The starting design was a 122-residue nanobody modelled against a DUF551 domain-containing protein, with its CDR2 and CDR3 loops making most of the contact. All structures and binding outcomes described here were computed by a predictive model, and none was measured experimentally.

Target sequence: MSEYQNGYRPMSEAPRDGTQIQVARYNGCGWEYDVVWWTVHSKYPWSSEGNAYVDDRFDAWRHLQPPYEVSE

Starting nanobody sequence: QVQLQESGGGLVQPGGSLRLSCSASGSISNNYIVGWYRQALGKQRELVANIYPDGETTYIDSVKGRFTISRDNAKNMVYLQMNSLKPEDTAVYFCNAVKVDGDIIRLDEQYWGQGTQVTVSS

Modelled complex:
Amino acid sequence: MSEYQNGYRPMSEAPRDGTQIQVARYNGCGWEYDVVWWTVHSKYPWSSEGNAYVDDRFDAWRHLQPPYEVSE
Amino acid sequence: QVQLQESGGGLVQPGGSLRLSCSASGSISNNYIVGWYRQALGKQRELVANIYPDGETTYIDSVKGRFTISRDNAKNMVYLQMNSLKPEDTAVYFCNAVKVDGDIIRLDEQYWGQGTQVTVSS
């Protein structure tokens, strides 16, 4: 059994409240990534800038990580 | 490419009914999700209903039980039957089609109609 790394968690734990998250999917040759958010009333609920995806498309998610801290 | 044209909008009293039609110039067959969206004055465009290639339909909560989306693939037509209309349903209604590739909707293969005005007022 593979263990999750680099802050990734199972999709069952992903927030479905519209929060933007980073997702990953293994396609047999490598990892594909996107930034998505949950939308209601759709069979393709994982929305991104250029696509929307079925609920079970992705293997893992993690919080977006800013490249540096910004003062309040 | 797909070109969409709505018709059937108008002025109706509360409790009334209207049927919107959306005709497509290209095939909207098994590879497109077709939907109706609406935009009230001063508000963002919102989804109303979708019909999926397999025939499944989805609705937002505020129209469920009152609105019915349907599709006639032979005629390249999609319809929205709107019953028990309320003043808050007043908006411009837009037809939308977006292509599906398996598990993915491709948003660069999305098309909009010009919109048709629905006004519910006494």

Residues are numbered sequentially along each chain, not by an antibody scheme. CDR2 lay against the target loop spanning His41 to Tyr44. The nanobody's Tyr52 packed on target Lys43 and Tyr44, its Asp54 and Glu56 formed salt bridges with Lys43, and its Thr58, Tyr59 and Ile60 met His41. CDR3 ran alongside a short target strand, with the backbones of Asp103, Ile105 and Leu107 hydrogen-bonded to those of target Val54, Ala52 and Gly50, respectively. Target Tyr44 was also contacted by the nanobody's Ile33, Val100, Gly102 and Ile105. This design served as the initial lead, and each mutant was built from and compared with the current lead.

The first mutant combined Tyr52Ile in CDR2 with Arg106Ser in CDR3 and was predicted to diminish binding sharply. Tyr52 had hydrogen-bonded to the backbone of target Lys43 and packed on Lys43 and Tyr44, whereas Arg106 had only grazed target Gly50 and Asn51. The mutant could not be placed reliably on the target. Loss of the tyrosine's ring and hydroxyl was the likelier cause, although the mutations were not separated.

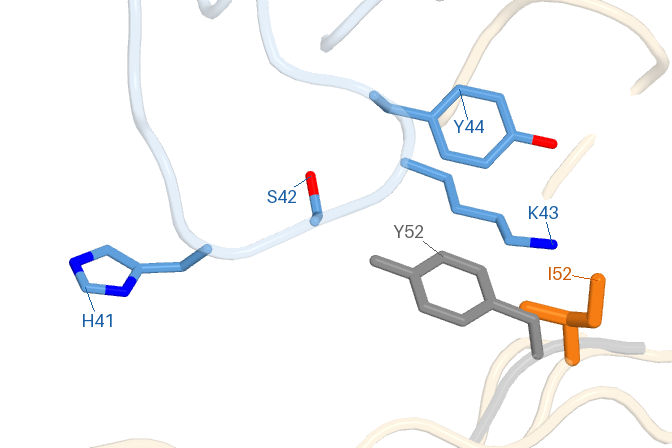
Tyr52Ile near target His41, Ser42, Lys43 and Tyr44, with the old side chain in gray, the new one in orange and target residues in blue. Here and below, any dashes link polar atoms that lie close in one sampled model; a bond that most other predictions lack is treated as absent in the text.

With Glu56Trp and Ile104Leu, the modelled interface deteriorated. Tryptophan still packed on target Lys43 but, being uncharged, gave up the salt bridge. In CDR3, Ile104 had rested on target Asn51, Tyr53 and Arg57, while leucine reached only Tyr53. The nanobody also lost the packing of Val100 on target Tyr44 and the salt bridge from Asp103 to target Arg57. Either mutation could have contributed.

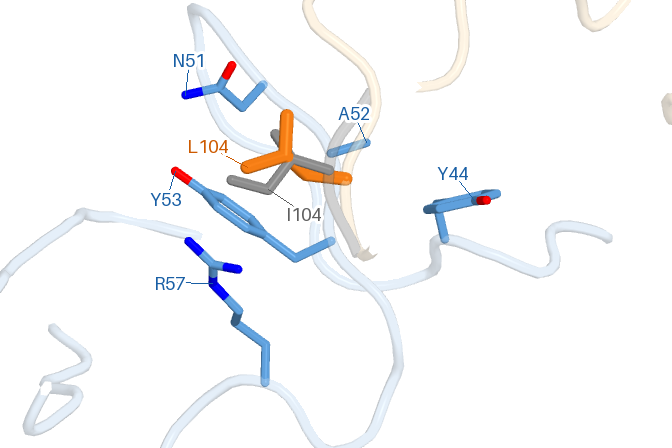
Ile104Leu beside target Tyr44, Asn51, Ala52, Tyr53 and Arg57.

Arg106Lys was predicted to be tolerated, leaving binding about the same. Both long, positively charged side chains merely brushed target Gly50 and Asn51, consistent with a peripheral role for this one. The lead was unchanged.

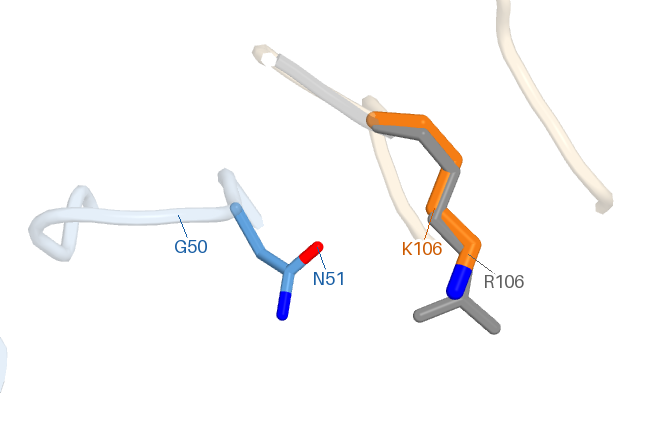
Arg106Lys beside target Gly50 and Asn51.

Leu107Phe, also in CDR3, was predicted to boost binding. Phenylalanine kept the backbone hydrogen bond to target Gly50 and the packing on Gly50 and Asn51, and additionally reached Ala52. Glycine and alanine leave the neighbouring backbone exposed, and a broad nonpolar ring probably covered that surface better than leucine did. This mutant became the current lead.

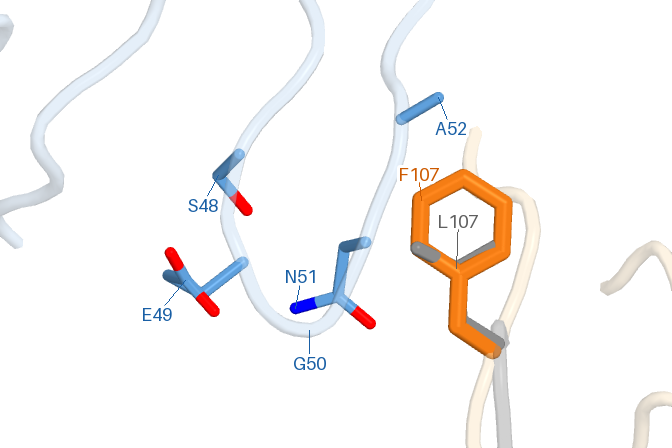
Leu107Phe beside target Ser48, Glu49, Gly50, Asn51 and Ala52.

The pair Asp103Lys and Ile104Thr was predicted to be severely damaging. Lysine preserved the backbone bond and packing with target Val54, but it brought a positive charge to the vicinity of target Arg57. The smaller, more polar threonine kept target Asn51 and Tyr53 and lost Arg57. Charge repulsion and reduced nonpolar packing were both plausible causes.

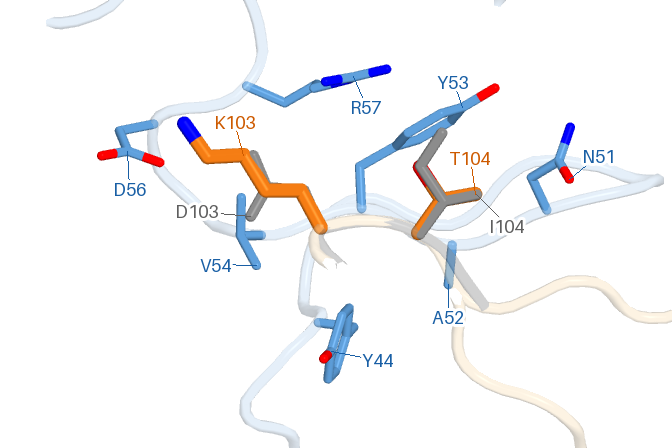
Asp103Lys and Ile104Thr with target Tyr44, Asn51, Ala52, Tyr53, Val54, Asp56 and Arg57.

Tyr59Leu together with Asp103Val was predicted to diminish binding. The backbone of Tyr59 had hydrogen-bonded to target His41, which leucine scarcely contacted. Val103 retained the interactions with target Val54 and added packing on Arg57, yet this did not make the pair favorable. The lost bond or the removal of a negative charge near Arg57 may have been responsible.

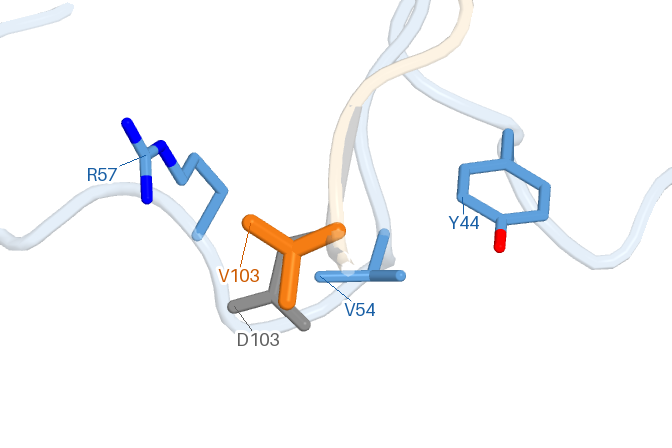
Asp103Val beside target Tyr44, Val54 and Arg57.

A mutant carrying Asn50Gln and Ile104Leu was predicted to be harmful. The nanobody's Asn50, in CDR2, had made no stable contact, and glutamine only skimmed target His41. Its Thr58 and Tyr59 lost their hydrogen bonds to His41, and Val100 left target Tyr44. Leu104 again touched only target Tyr53, suggesting that isoleucine's branching near the backbone fitted this site better, though Ile104Leu was not tested alone.

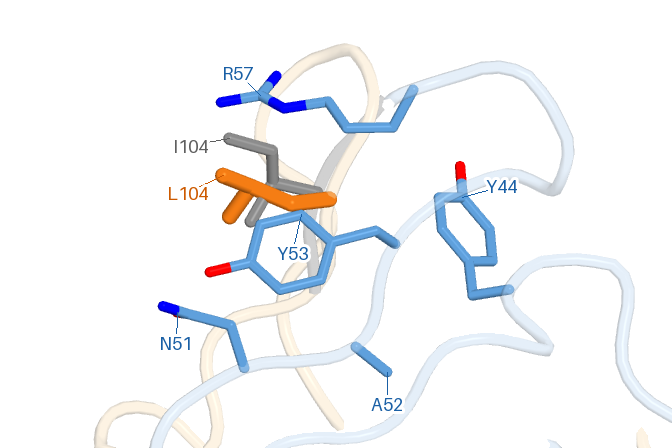
Ile104Leu with target Tyr44, Asn51, Ala52, Tyr53 and Arg57.

When Ile104Thr was paired with Ile105Pro, the modelled interface deteriorated drastically, and no dependable binding pose emerged. Ile104 had packed on target Asn51, Tyr53 and Arg57, and Ile105 had packed on Tyr44 and Ala52 while bonding to the Ala52 backbone. Proline has no amide hydrogen to donate and restricts the chain, so it may have broken the pairing with the target strand, on top of any cost from threonine.

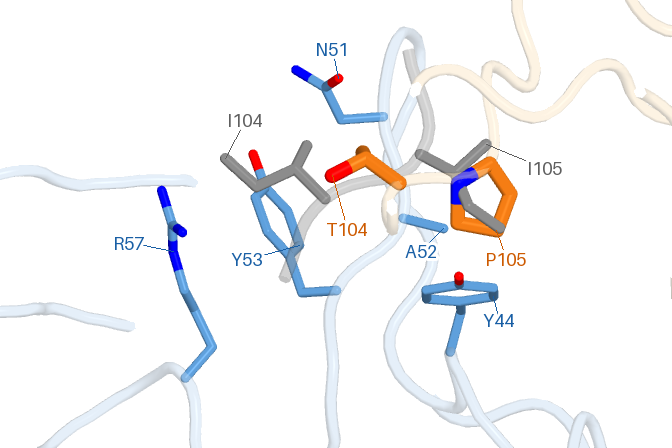
Ile105Pro and Ile104Thr with target Tyr44, Asn51, Ala52, Tyr53 and Arg57.

Glu56Asp combined with Ile105Leu was predicted to be advantageous. The shorter acid kept the packing and salt bridge with target Lys43. Leucine, like isoleucine, packed on target Tyr44 and Ala52 and bonded to the Ala52 backbone, while the nanobody's Val100 lost its contact with Tyr44. The contacts did not explain the gain, and neither mutation could be credited alone. Both were carried into the new lead.

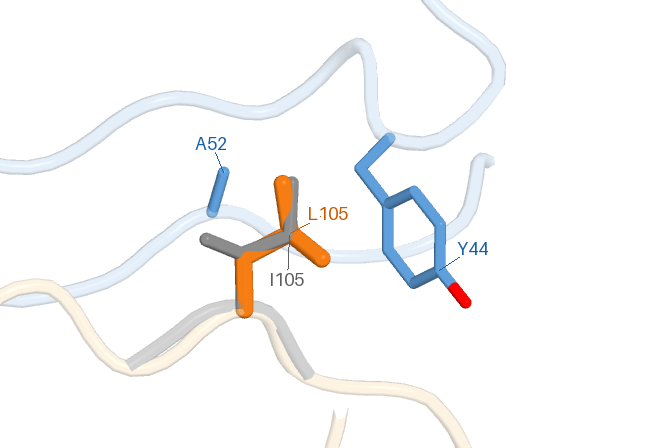
Ile105Leu beside target Tyr44 and Ala52.

Tyr59Asp was predicted to be harmless, with no clear gain or loss. The hydrogen bond to target His41 came from the nanobody's backbone and survived the exchange of an aromatic ring for a small acid. The ring therefore seemed dispensable, but the lead retained Tyr59.

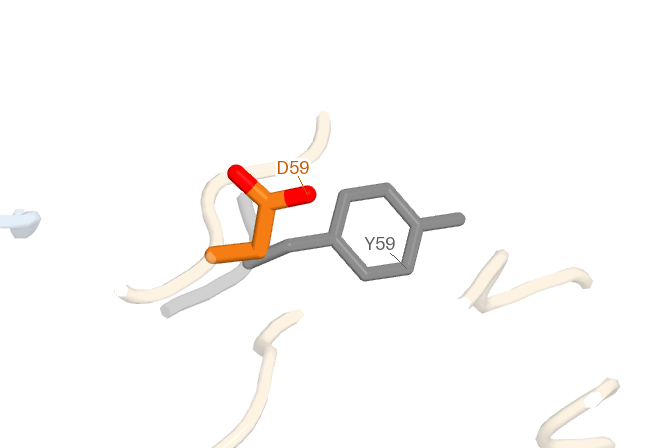
Tyr59Asp, with no target residue close enough to be drawn.

For Tyr52Gly, the prediction was diminished binding. Glycine made no lasting contact, forfeiting the hydrogen bond to the target's Lys43 backbone and the packing on Lys43 and Tyr44. The nanobody's Asp56 also stopped packing on Lys43, and its Thr58 and Tyr59 lost their bonds to target His41. This single mutation suggested that the tyrosine helped seat the rest of CDR2.

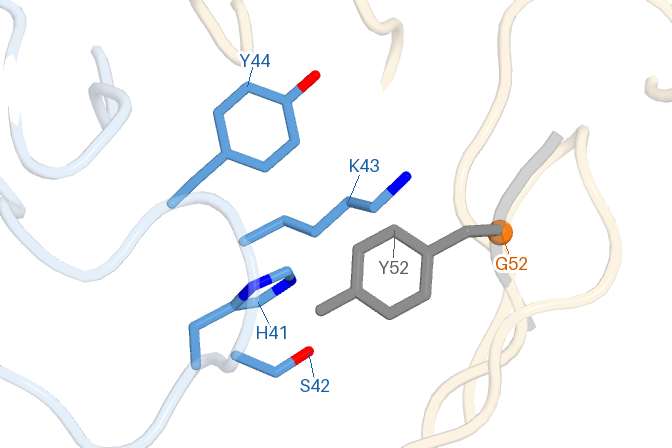
Tyr52Gly beside target His41, Ser42, Lys43 and Tyr44.

Thr58Ser left the modelled interface essentially as favorable as before. Serine retained a hydroxyl and the hydrogen bond to the backbone of target His41, so threonine's methyl group apparently added little. Thr58 stayed in the lead.

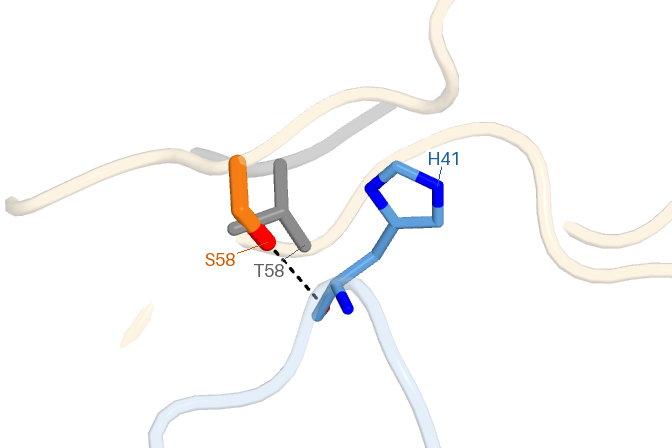
Thr58Ser beside target His41.

With Ile33Val in CDR1 and Glu109Asp in CDR3, the modelled interface improved. Ile33 had packed on target Tyr44, which the shorter valine only grazed, and neither acid at position 109 contacted the target consistently. No new contact accounted for the gain, and the separate effects of the mutations were unknown. This mutant became the current lead.

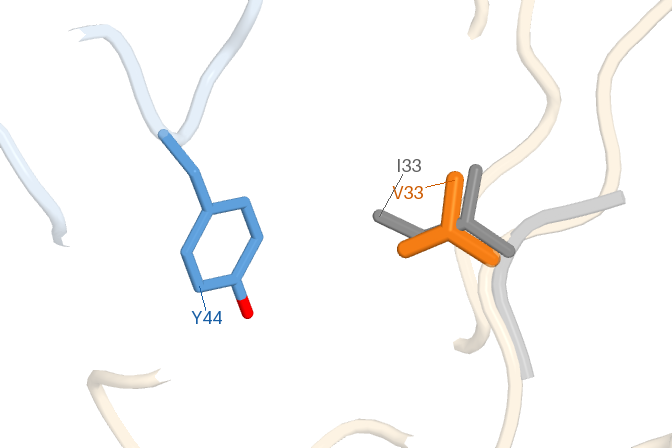
Ile33Val beside target Tyr44.

Tyr52Phe with Asp103Glu was predicted to be damaging. Phenylalanine still packed on target Lys43 and Tyr44 but lacked the hydroxyl to bond with the Lys43 backbone. In this lead, Asp103 formed a salt bridge with target Arg57 while lying near the like charge of the target's Asp56. Glutamate kept both features and the Val54 contacts, and added packing on Arg57. The missing hydrogen bond was the more evident explanation, though the longer acid could not be excluded.

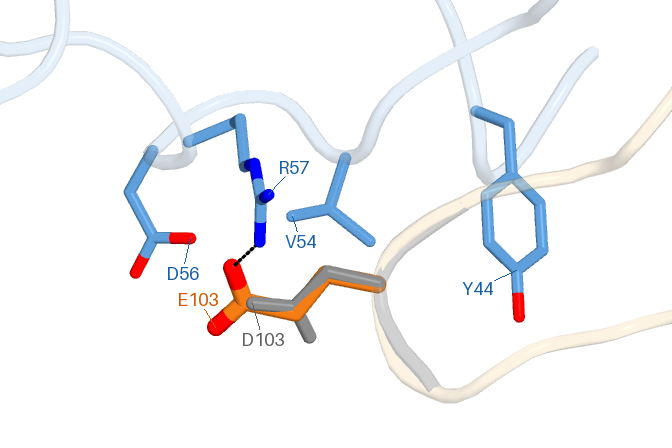
Asp103Glu beside target Tyr44, Val54, Asp56 and Arg57.

The reversion Val33Ile, made alongside Phe107His, was predicted to be very harmful. Ile33 and Val100 of the nanobody regained their packing on target Tyr44. Histidine kept the contacts with target Gly50 and Asn51 and added hydrogen bonds to the backbones of Ser48 and Glu49, but no longer reached Ala52. New polar bonds must repay the cost of displacing water, and these may have been a poor trade for nonpolar coverage.

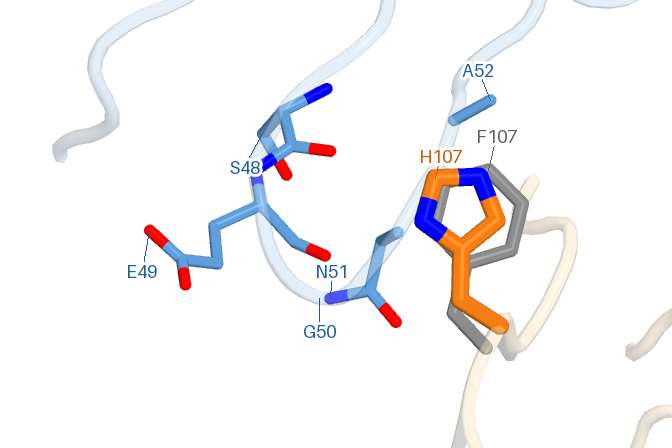
Phe107His beside target Ser48, Glu49, Gly50, Asn51 and Ala52.

Predicted binding fell steeply with Leu105Glu and Phe107Pro. Glutamate kept leucine's contacts but placed a charge against the largely nonpolar side chains of target Tyr44 and Ala52. Proline lost the backbone bond to target Gly50 and packed only on Asn51. Either change could have outweighed the contacts gained, from the nanobody's Val100 to target Tyr44 and from its Arg106 to target Asn51.

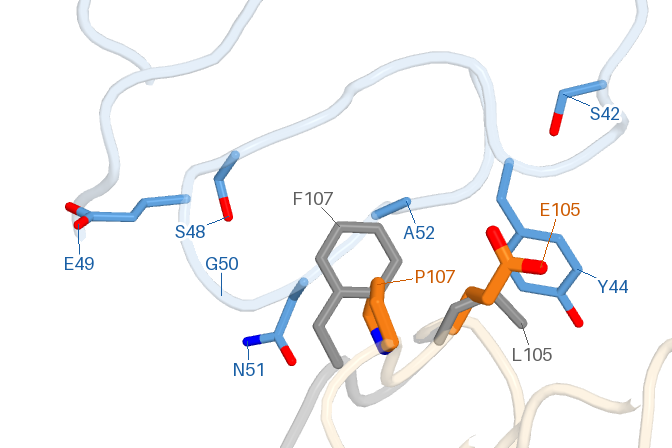
Leu105Glu and Phe107Pro with target Ser42, Tyr44, Ser48, Glu49, Gly50, Asn51 and Ala52.

Tyr52Glu and Phe107His together made the modelled interface deteriorate greatly. Glu52 packed on target Lys43 without forming a salt bridge, and lost both the hydrogen bond and the Tyr44 contact. The nanobody's Thr58, Tyr59 and Ile60 all disengaged from target His41. His107 kept target Gly50 and Asn51 but again missed Ala52, so both ends of the interface appeared to suffer.

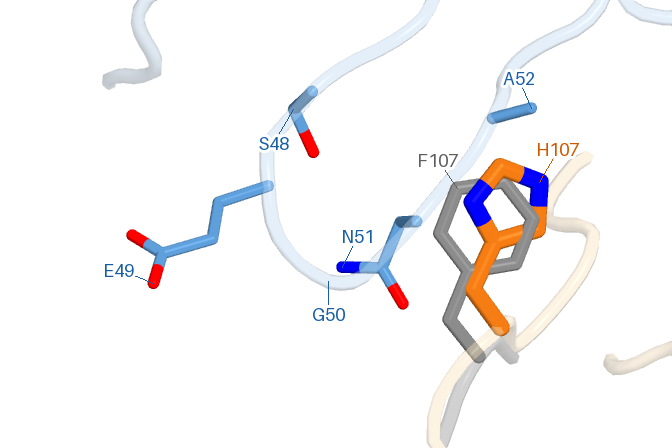
Phe107His with target Ser48, Glu49, Gly50, Asn51 and Ala52.

Leu105Phe plus Phe107Leu, which swapped the two side chains, was predicted to diminish binding markedly. Phe105 maintained the contacts with target Tyr44 and Ala52, while Leu107 lost the packing on Ala52, undoing an earlier gain. Added packing by the nanobody's Val100 on target Tyr44 and its Asp103 on target Arg57 did not compensate. A ring may also have been too bulky at 105, although the contacts did not show this.

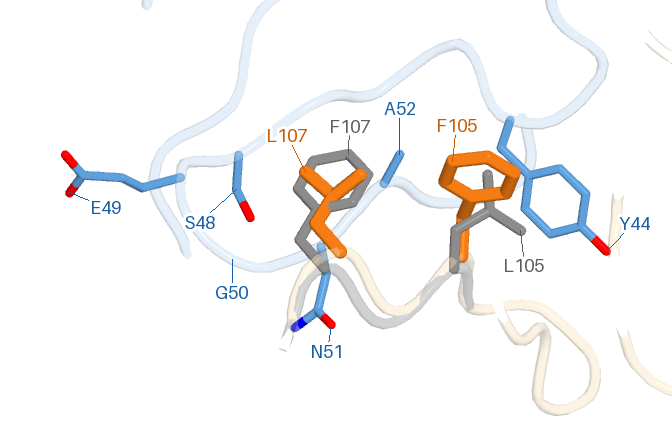
Phe107Leu and Leu105Phe with target Tyr44, Ser48, Glu49, Gly50, Asn51 and Ala52.

The combination of Tyr52Trp and Leu105Met was predicted to be harmful. Tryptophan extended the packing from target Lys43 and Tyr44 to Ser42 but lost the hydrogen bond to the Lys43 backbone. Methionine reproduced leucine's contacts with target Tyr44 and Ala52, and the nanobody's Val100 returned to Tyr44. Extra bulk seemed no substitute for the tyrosine hydroxyl, though the more flexible methionine may have shared the cost.

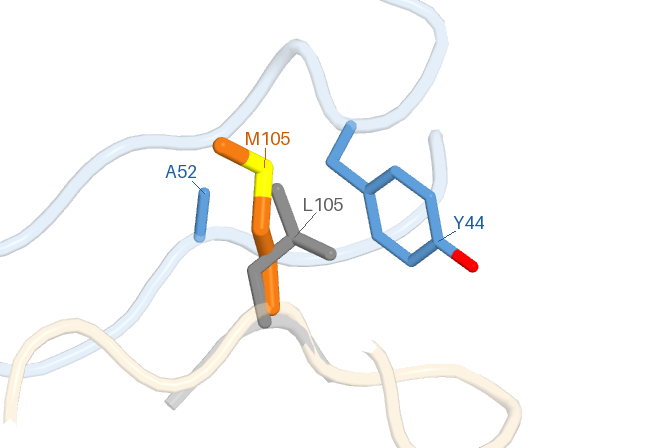
Leu105Met beside target Tyr44 and Ala52.

The best design overall carried Ile33Val, Glu56Asp, Ile105Leu, Leu107Phe and Glu109Asp. Its interface was modelled with confidence, and it was predicted to bind far better than the starting nanobody.

Final nanobody sequence: QVQLQESGGGLVQPGGSLRLSCSASGSISNNYVVGWYRQALGKQRELVANIYPDGDTTYIDSVKGRFTISRDNAKNMVYLQMNSLKPEDTAVYFCNAVKVDGDILRFDDQYWGQGTQVTVSS

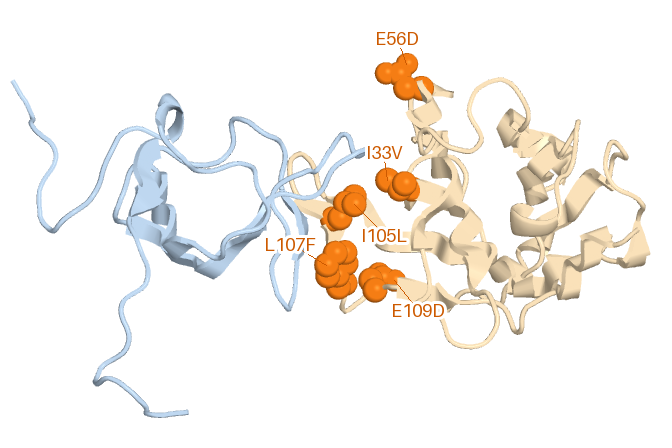
The final complex, with the target in pale blue, the nanobody in pale orange and side chains that differ from the start as orange spheres.

Against the target's His41 to Tyr44 loop, the predictions favored tyrosine at nanobody position 52, supplying both a ring for packing and a hydroxyl for the Lys43 backbone. Every mutant that replaced it fared worse, although only glycine was tested alone. Acids at nanobody positions 54 and 56 paired with target Lys43. At target His41, either threonine or serine served at position 58, either tyrosine or aspartate served at 59, and Ile60 provided packing.

Along the target's Gly50 to Val54 stretch, the predictions favored intact backbone pairing through nanobody positions 103, 105 and 107. The preferred side chains were aspartate at 103 near target Arg57, isoleucine at 104 across Asn51, Tyr53 and Arg57, an aliphatic residue such as leucine at 105 against Tyr44 and Ala52, and phenylalanine at 107 over Gly50 to Ala52, the only gain traced to a single mutation. Largely on the evidence of double mutants, they argued against proline at 105 or 107, a positive charge at 103, and polar or charged replacements at 104, 105 or 107, even where a mutant gained hydrogen bonds.